# Mutating a helical minibinder against the repressor FrmR

The starting design is a 92-residue minibinder that lays its first two helices against a mostly helical surface of the transcriptional repressor FrmR. All structures and binding changes described here are a computational model's predictions, not experimental observations.

Target sequence: MPSTPEEKKKVLTRVRRIRGQIDALERSLEGDAECRAILQQIAAVRGAANGLMAEVLESHIRETFDRNDCYSREVSQSVDDTIELVRAYLK

Starting binder sequence: MPELSEEDKRFIRKLFELMELLSILIVNAGLDDDTIEDLGEALYRMAKGRGIPFEHLREAYRERLRIVRERYGEEYAEIFRRLWDVMLGKEE

A model of the two together, with the target as the first chain:
Amino acid sequence: MPSTPEEKKKVLTRVRRIRGQIDALERSLEGDAECRAILQQIAAVRGAANGLMAEVLESHIRETFDRNDCYSREVSQSVDDTIELVRAYLK
Amino acid sequence: MPELSEEDKRFIRKLFELMELLSILIVNAGLDDDTIEDLGEALYRMAKGRGIPFEHLREAYRERLRIVRERYGEEYAEIFRRLWDVMLGKEE
Repeated sequence: MPSTPEEKKKVLTRVRRIRGQIDALERSLEGDAECRAILQQIAAVRGAANGLMAEVLESHIRETFDRNDCYSREVSQSVDDTIELVRAYLK
Repeated sequence: MPELSEEDKRFIRKLFELMELLSILIVNAGLDDDTIEDLGEALYRMAKGRGIPFEHLREAYRERLRIVRERYGEEYAEIFRRLWDVMLGKEE
């Protein structure tokens, strides 16, 4: 989980953006928005949630496999590679 | 067979907790076989780099798979098993 104030702020900023997207979707549904527009807004929320998931998971991996734990260069590289895969996959 | 240190036991728990979380990611964000292969190889390299005997990894895998299946269901357990199959293939 995000453990530093800076990491927590990044995650909360993404959450607040998603909340804004949900608010916009609610306003569209209260109005006369077409189905296509609603589906596009839903897709944007889903994409933002995926980005949030990637950010939370990256933060967890970095905390769980903290560099202060004495493990090999090979293990450290594998942790970095995992993070890069997660980020690339959820881009 | 030599007993694992407490630090090694914690590492194994962290590794399989990560594998569980990666299974969640794969299911919810969509998946393809190349992503599973890449992540499974990365997990294998973590364990091999730490020098954990594979017998201990297999034991931990079996225990965690039961928990994953019970907690999340067969879809997630299947992805968890596929990640393990990649690790098993690299060991052999």

On binder helix 1, Phe11, Leu18, Leu21 and Leu25 cover a largely hydrophobic stretch that includes the target's Met53, Leu57, Ile61 and Phe65. On helix 2, Thr35, Asp38, Leu39 and Met46 follow the target helix carrying Ser78, Thr82, Leu85 and Tyr89. Salt bridges join binder Lys14 to target Asp69 and binder Arg45 to target Asp81.

## 1. Thr35 to Ala

The binder's Thr35 sits near the beginning of helix 2, against the target's Tyr89. With alanine there, computed binding goes up sharply, and this becomes the best design so far.

Ala35 still touches the tyrosine and adds a backbone hydrogen bond to it. Binder Asp34 and Asp38 now meet the ring too, with Asp34 also hydrogen bonding through its backbone. Removing the branched threonine probably lets the tyrosine settle closer to the helix.

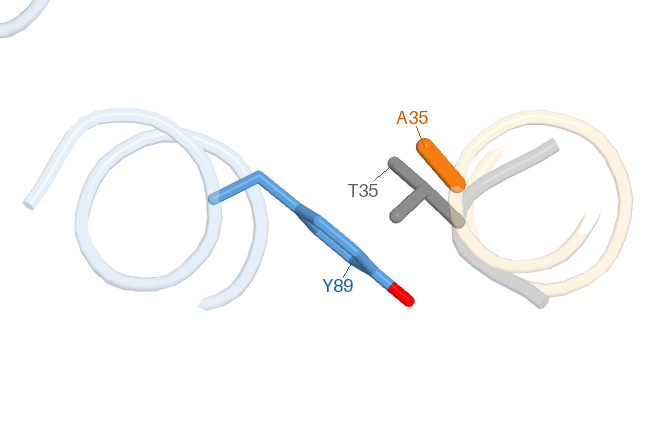
Thr35 to Ala beside target Tyr89, with the old side chain in gray, the new one in orange and the target in blue. Each close-up shows one of several predicted models, with close polar atoms joined by dashes; the text counts only contacts that most of the models share.

## 2. Ala35 to Gly

Glycine removes the methyl group that binder Ala35 holds against target Tyr89. The result is a poorer predicted binder, so alanine stays.

Gly35 only grazes the tyrosine, binder Asp34 loses its hold on it, and binder Leu25 separates from target Met53. The methyl seems to offer a useful surface without crowding, and glycine may also loosen the helix.

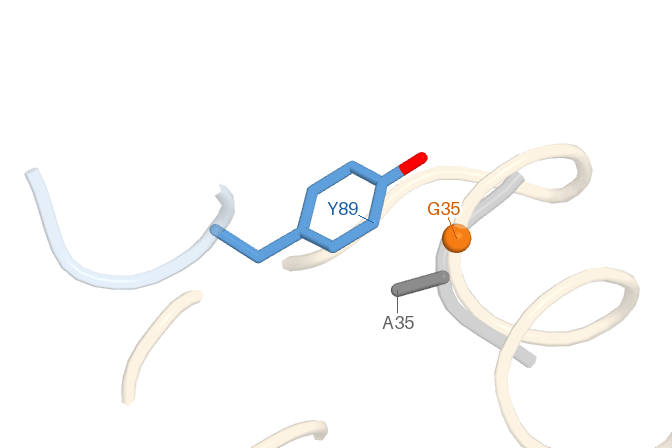
Ala35 to Gly next to the target's Tyr89.

## 3. Asp34 to Lys

Binder Asp34 rests against target Tyr89 and makes a backbone hydrogen bond to it. Reversing its charge leaves computed binding about the same, and the design is set aside.

Lys34 makes only faint contact with the tyrosine, which suggests that the aspartate's contacts are dispensable.

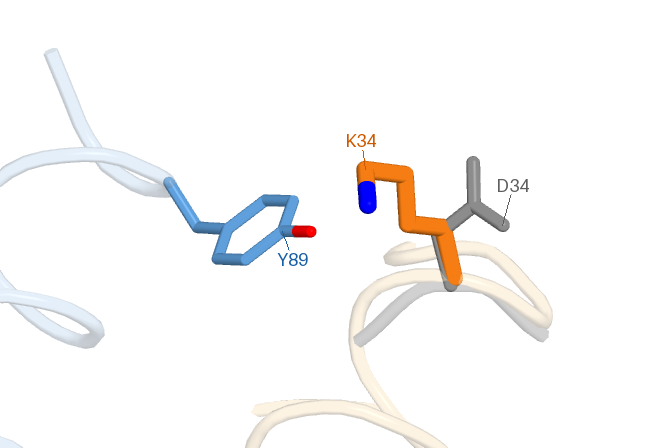
Asp34 to Lys, shown with target Tyr89.

## 4. Asn28 to Ala and Asp34 to Lys

Binder Asn28, on helix 1, has no consistent partner on the target, while Asp34 contacts target Tyr89. Mutating both is predicted to improve binding, and both mutations are carried forward.

Ala28 now lies against target Met53, and Lys34 again just brushes the tyrosine. Since the lysine alone is neutral, Ala28 is the likely source of the gain. A small, nonpolar, helix-favoring residue plausibly suits a neighboring methionine better than a polar amide does.

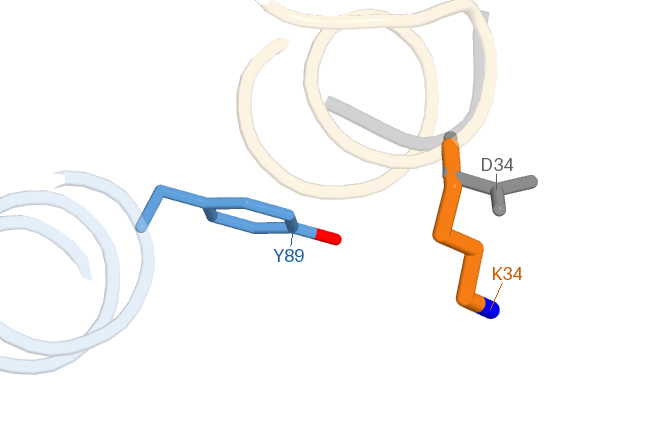
The Asp34 to Lys mutation of this pair, near target Tyr89.

## 5. Leu18 to Tyr

In the middle of helix 1, binder Leu18 nestles against the target's Ile61 and Phe65. The tyrosine design is less likely to bind, by the model, so leucine remains.

Tyr18 keeps both partners, reaches target Leu57 and hydrogen bonds to target Thr82. Farther along the binder helix, however, Leu21, Leu25 and Ala28 lose contact with target His60, Leu57 and Met53, respectively. The larger ring may gain its own contacts by wedging its neighbors away.

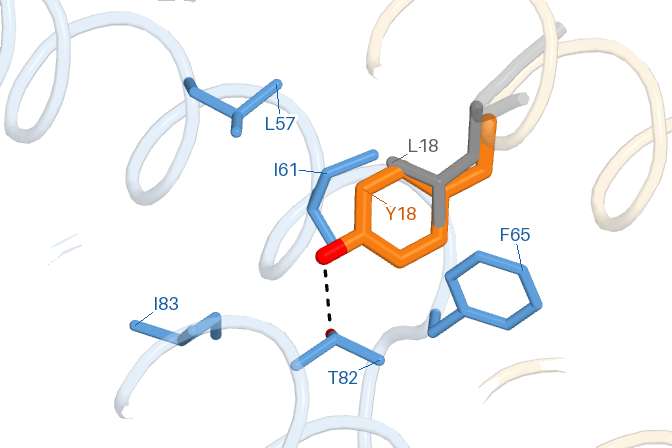
Leu18 to Tyr among target Leu57, Ile61, Phe65, Thr82 and Ile83.

## 6. Ala29 to Ser and Arg45 to Tyr

Binder Ala29 lightly touches target Asn50 and Leu90. Binder Arg45 hydrogen bonds to target Ser78 and pairs with target Asp81. Computed binding goes down steeply with these mutations, and neither is kept.

Tyr45 merely skims Ser78 and cannot form the salt bridge. Ser29 stays on the fringe of the interface, and binder Ala28 loses target Met53. The missing charge pair is a plausible cause, though the serine may share the blame.

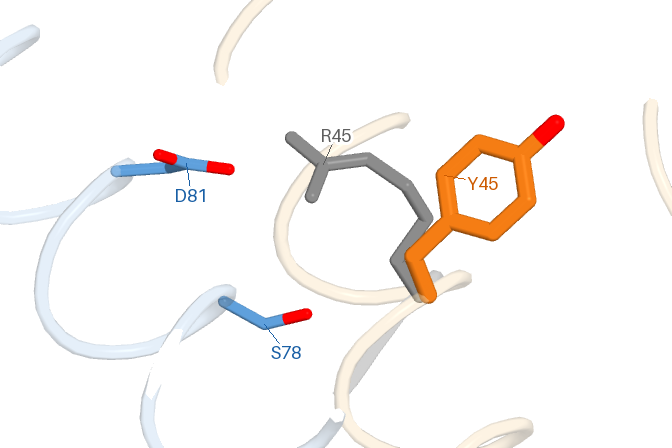
Arg45 to Tyr opposite the target's Ser78 and Asp81.

## 7. Leu21 to Arg and Arg45 to Tyr

Here the same replacement of Arg45, the partner of target Asp81, comes with a mutation of binder Leu21, which lies against target Leu57 and His60. The pair is predicted to impair binding severely and is dropped.

The model cannot place this binder reliably, so there are no new contacts to interpret. Putting a charge into a largely nonpolar contact while removing a salt bridge could hurt twice, but the effects cannot be separated.

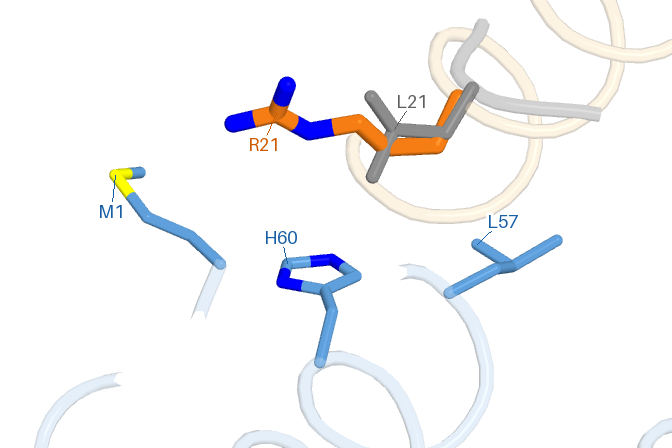
Leu21 to Arg, drawn with target Met1, Leu57 and His60.

## 8. Lys14 to Trp and Leu39 to Phe

Binder Lys14 runs along the target's Thr64 and Phe65, pairs with its Asp69, and hydrogen bonds to its Tyr71 and the Thr64 backbone. Binder Leu39 touches target Leu85. With both made aromatic, predicted binding is essentially unchanged, and the best design so far stands.

Phe39 spreads over target Thr82, Leu85, Val86 and Tyr89. Trp14 retains Thr64 and Phe65 but gives up the salt bridge, and binder Phe11 and Leu18 both come away from target Phe65. Gains on one helix may be offsetting losses on the other.

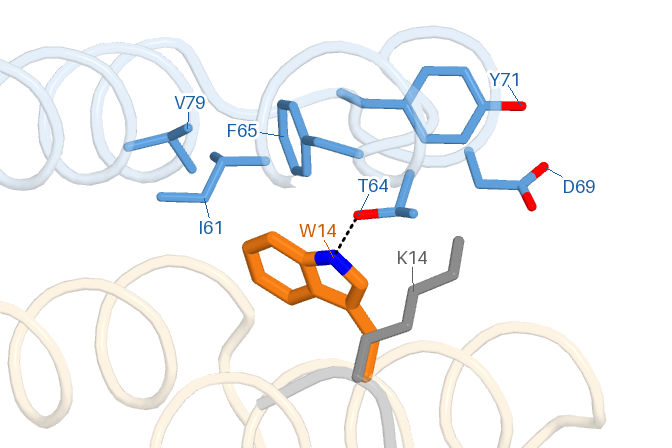
Lys14 to Trp with nearby target residues, including Thr64, Phe65, Asp69 and Tyr71.

## 9. Leu25 to Ala

Binder Leu25 reaches from helix 1 into a hydrophobic cluster of target Met53, Leu57, Val86 and Leu90. Shortening it to alanine gives a better predicted binder, which becomes the best design so far.

Ala25 keeps only Met53, and binder Leu21 loses target Leu57, but Leu31 in the binder's loop now settles against target Leu90. Perhaps leucine at position 25 is too bulky to let the loop approach. A residue with many contacts is not necessarily a good fit.

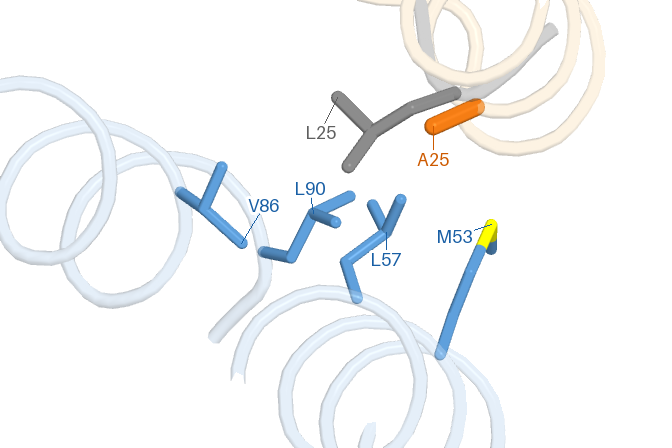
Leu25 to Ala facing target Met53, Leu57, Val86 and Leu90.

## 10. Asp38 to Glu

On helix 2, binder Asp38 touches target Leu85 and Tyr89 and hydrogen bonds to the tyrosine. Computed binding holds steady with glutamate, so aspartate is retained.

Glu38 makes the same contacts, although binder Ala25 slips off target Met53. The site apparently accommodates either length of acidic side chain.

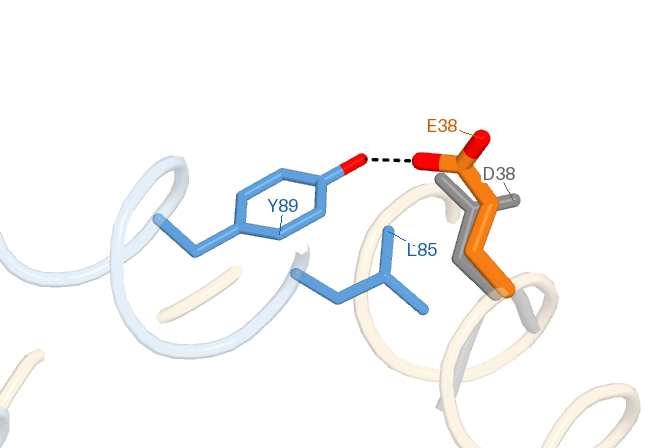
Asp38 to Glu alongside target Leu85 and Tyr89.

## 11. Pro2 to Ser and Ala25 to Leu

Pro2, near the binder's N terminus, makes no lasting target contact, and Ala25 touches target Met53. By the model, this design is less likely to bind, and it is not adopted.

Ser2 also stays clear of the target. Leu25 recovers its hydrophobic cluster and binder Leu21 regains target Leu57, but binder Leu31 loses target Leu90. That fits the idea that bulk at position 25 displaces the loop, though an effect of the serine is not excluded.

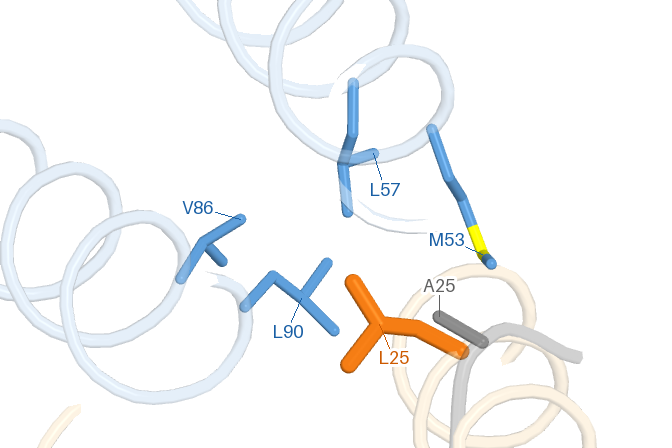
Ala25 to Leu amid the target's Met53, Leu57, Val86 and Leu90.

## 12. Ala25 to Leu and Arg50 to Met

Binder Ala25, beside target Met53, now changes together with Arg50 on helix 2, which only brushes target Asp69, Tyr71 and Val75. Computed binding goes down, and both mutations are left behind.

Met50 makes firmer contact with Tyr71 and Val75. Leu25 reaches target Val86 and Leu90, while binder Leu31 again loses Leu90 and binder Asp38 no longer lies against target Tyr89. The leucine shared with the previous design is the likelier culprit, and methionine's own effect is unknown.

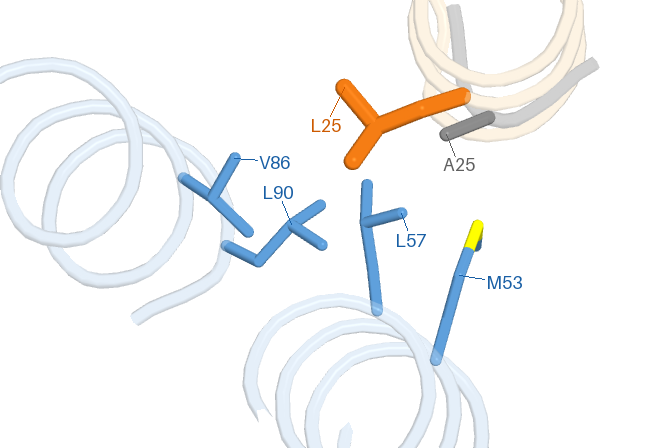
The Ala25 to Leu mutation of this pair, with target Met53, Leu57, Val86 and Leu90.

## 13. Leu21 to Ala and Met46 to Phe

Binder Leu21 leans on target His60, and binder Met46 fits among target Phe65, Ser78, Val79 and Thr82. Together the mutations are predicted to impair binding, so both original residues stay.

Ala21 loses His60 and scarcely reaches target Leu57. Phe46 trades target Thr82 for Val75, and binder Gly49 gains a backbone hydrogen bond to target Ser72. The alanine may leave a gap, or the rigid ring may fit less well than flexible methionine.

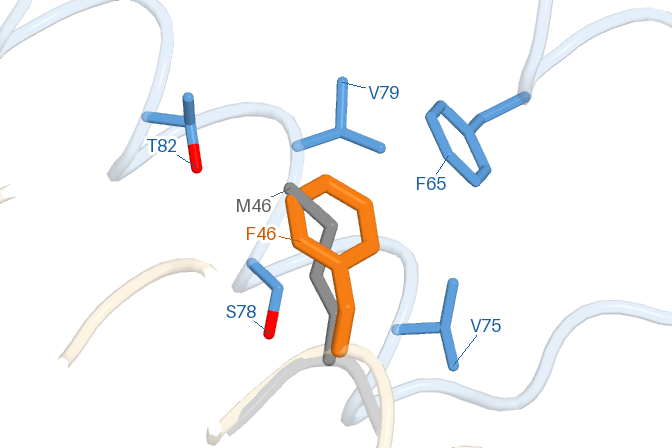
Met46 to Phe surrounded by target Phe65, Val75, Ser78, Val79 and Thr82.

## 14. Lys14 to Tyr

Binder Lys14 contacts target Thr64 and Phe65, with a hydrogen bond to the threonine's backbone and a salt bridge to target Asp69. The tyrosine design is about as likely to bind, by the model, and is not carried forward.

Tyr14 still lies along Thr64 and Phe65 but makes neither polar interaction. As with tryptophan earlier, covering this surface may matter more than supplying a charge.

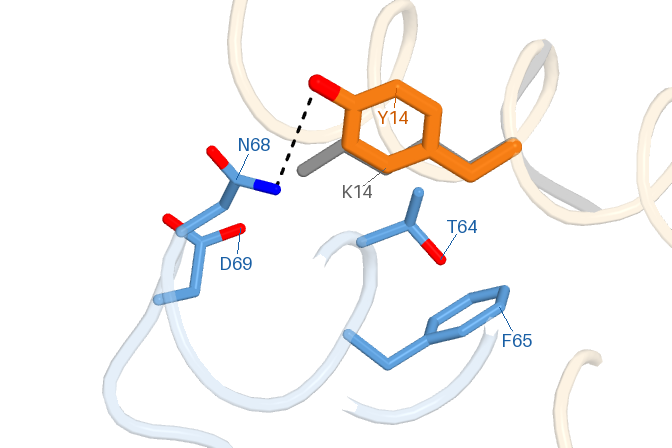
Lys14 to Tyr near target Thr64, Phe65, Asn68 and Asp69.

## 15. Leu31 to Tyr

From the loop between the two helices, binder Leu31 presses against target Tyr89 and Leu90. Tyrosine makes this a far poorer predicted binder, and leucine is kept.

Tyr31 finds no stable contact with the target, and a new contact between binder Ala25 and target Leu90 does not compensate. The longer, more polar ring probably cannot occupy the space that leucine fills.

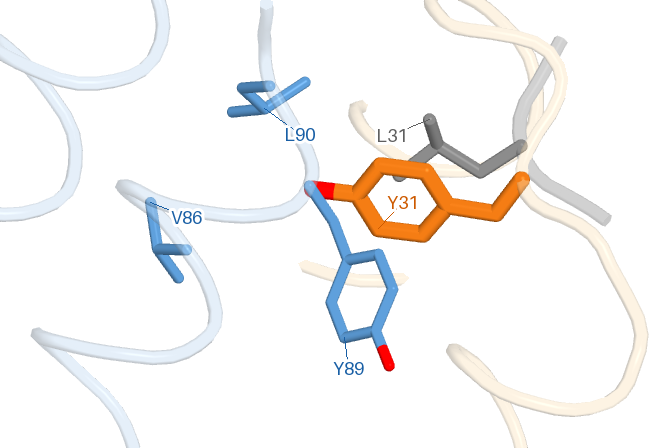
Leu31 to Tyr, shown with target Val86, Tyr89 and Leu90.

## 16. Arg50 to Lys

Binder Arg50 makes glancing contact with target Asp69, Tyr71 and Val75. Lysine brings no appreciable change in computed binding, so arginine stays.

Lys50 only skims Tyr71 and Val75. A swap that preserves charge at the rim of the interface presumably disturbs little.

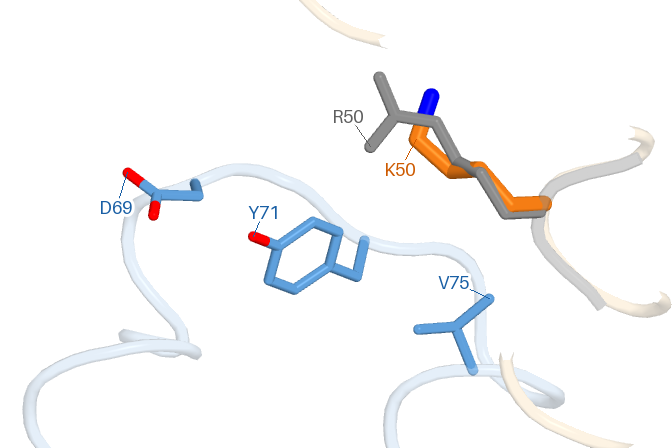
Arg50 to Lys by the target's Asp69, Tyr71 and Val75.

## The best design and what the predictions favor

Design 9 is the best overall and a far better predicted binder than the start, with a confidently modelled interface. It carries Leu25 to Ala, Asn28 to Ala, Asp34 to Lys and Thr35 to Ala.

Final binder sequence: MPELSEEDKRFIRKLFELMELLSIAIVAAGLDDKAIEDLGEALYRMAKGRGIPFEHLREAYRERLRIVRERYGEEYAEIFRRLWDVMLGKEE

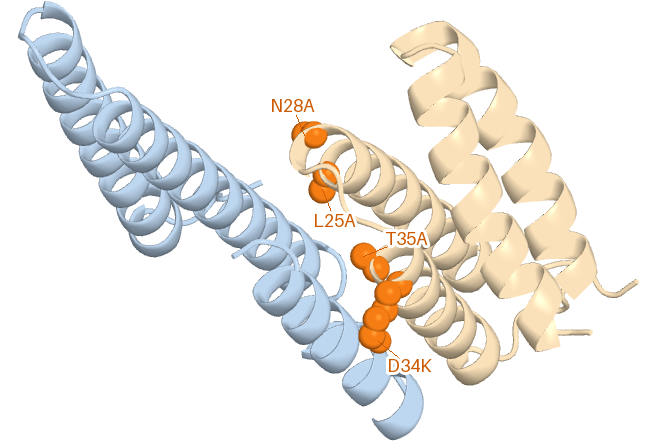
The whole final complex, with FrmR in pale blue, the binder in pale orange and the side chains that differ from the start as orange spheres.

The predictions favor a close fit around the target's Met53, Tyr89 and Leu90, with alanine at binder positions 25, 28 and 35 and leucine at 31. An acidic residue of either length at 38 can hydrogen bond to the target tyrosine. Binder Phe11, Leu18, Leu21, Leu39, Ala42 and Met46 supply most of the remaining nonpolar surface. Arg45 looks worth keeping opposite target Asp81, although the evidence for it, as for Leu21 and Met46, comes only from paired mutations. Binder positions 14, 34 and 50 are more forgiving.

The changes to avoid in the binder, by the model, are tyrosine at 18 or 31, leucine at 25, and glycine or threonine at 35. Overall, the predictions for this face of FrmR favor small and medium nonpolar side chains that leave room for both helices and their connecting loop to meet the target.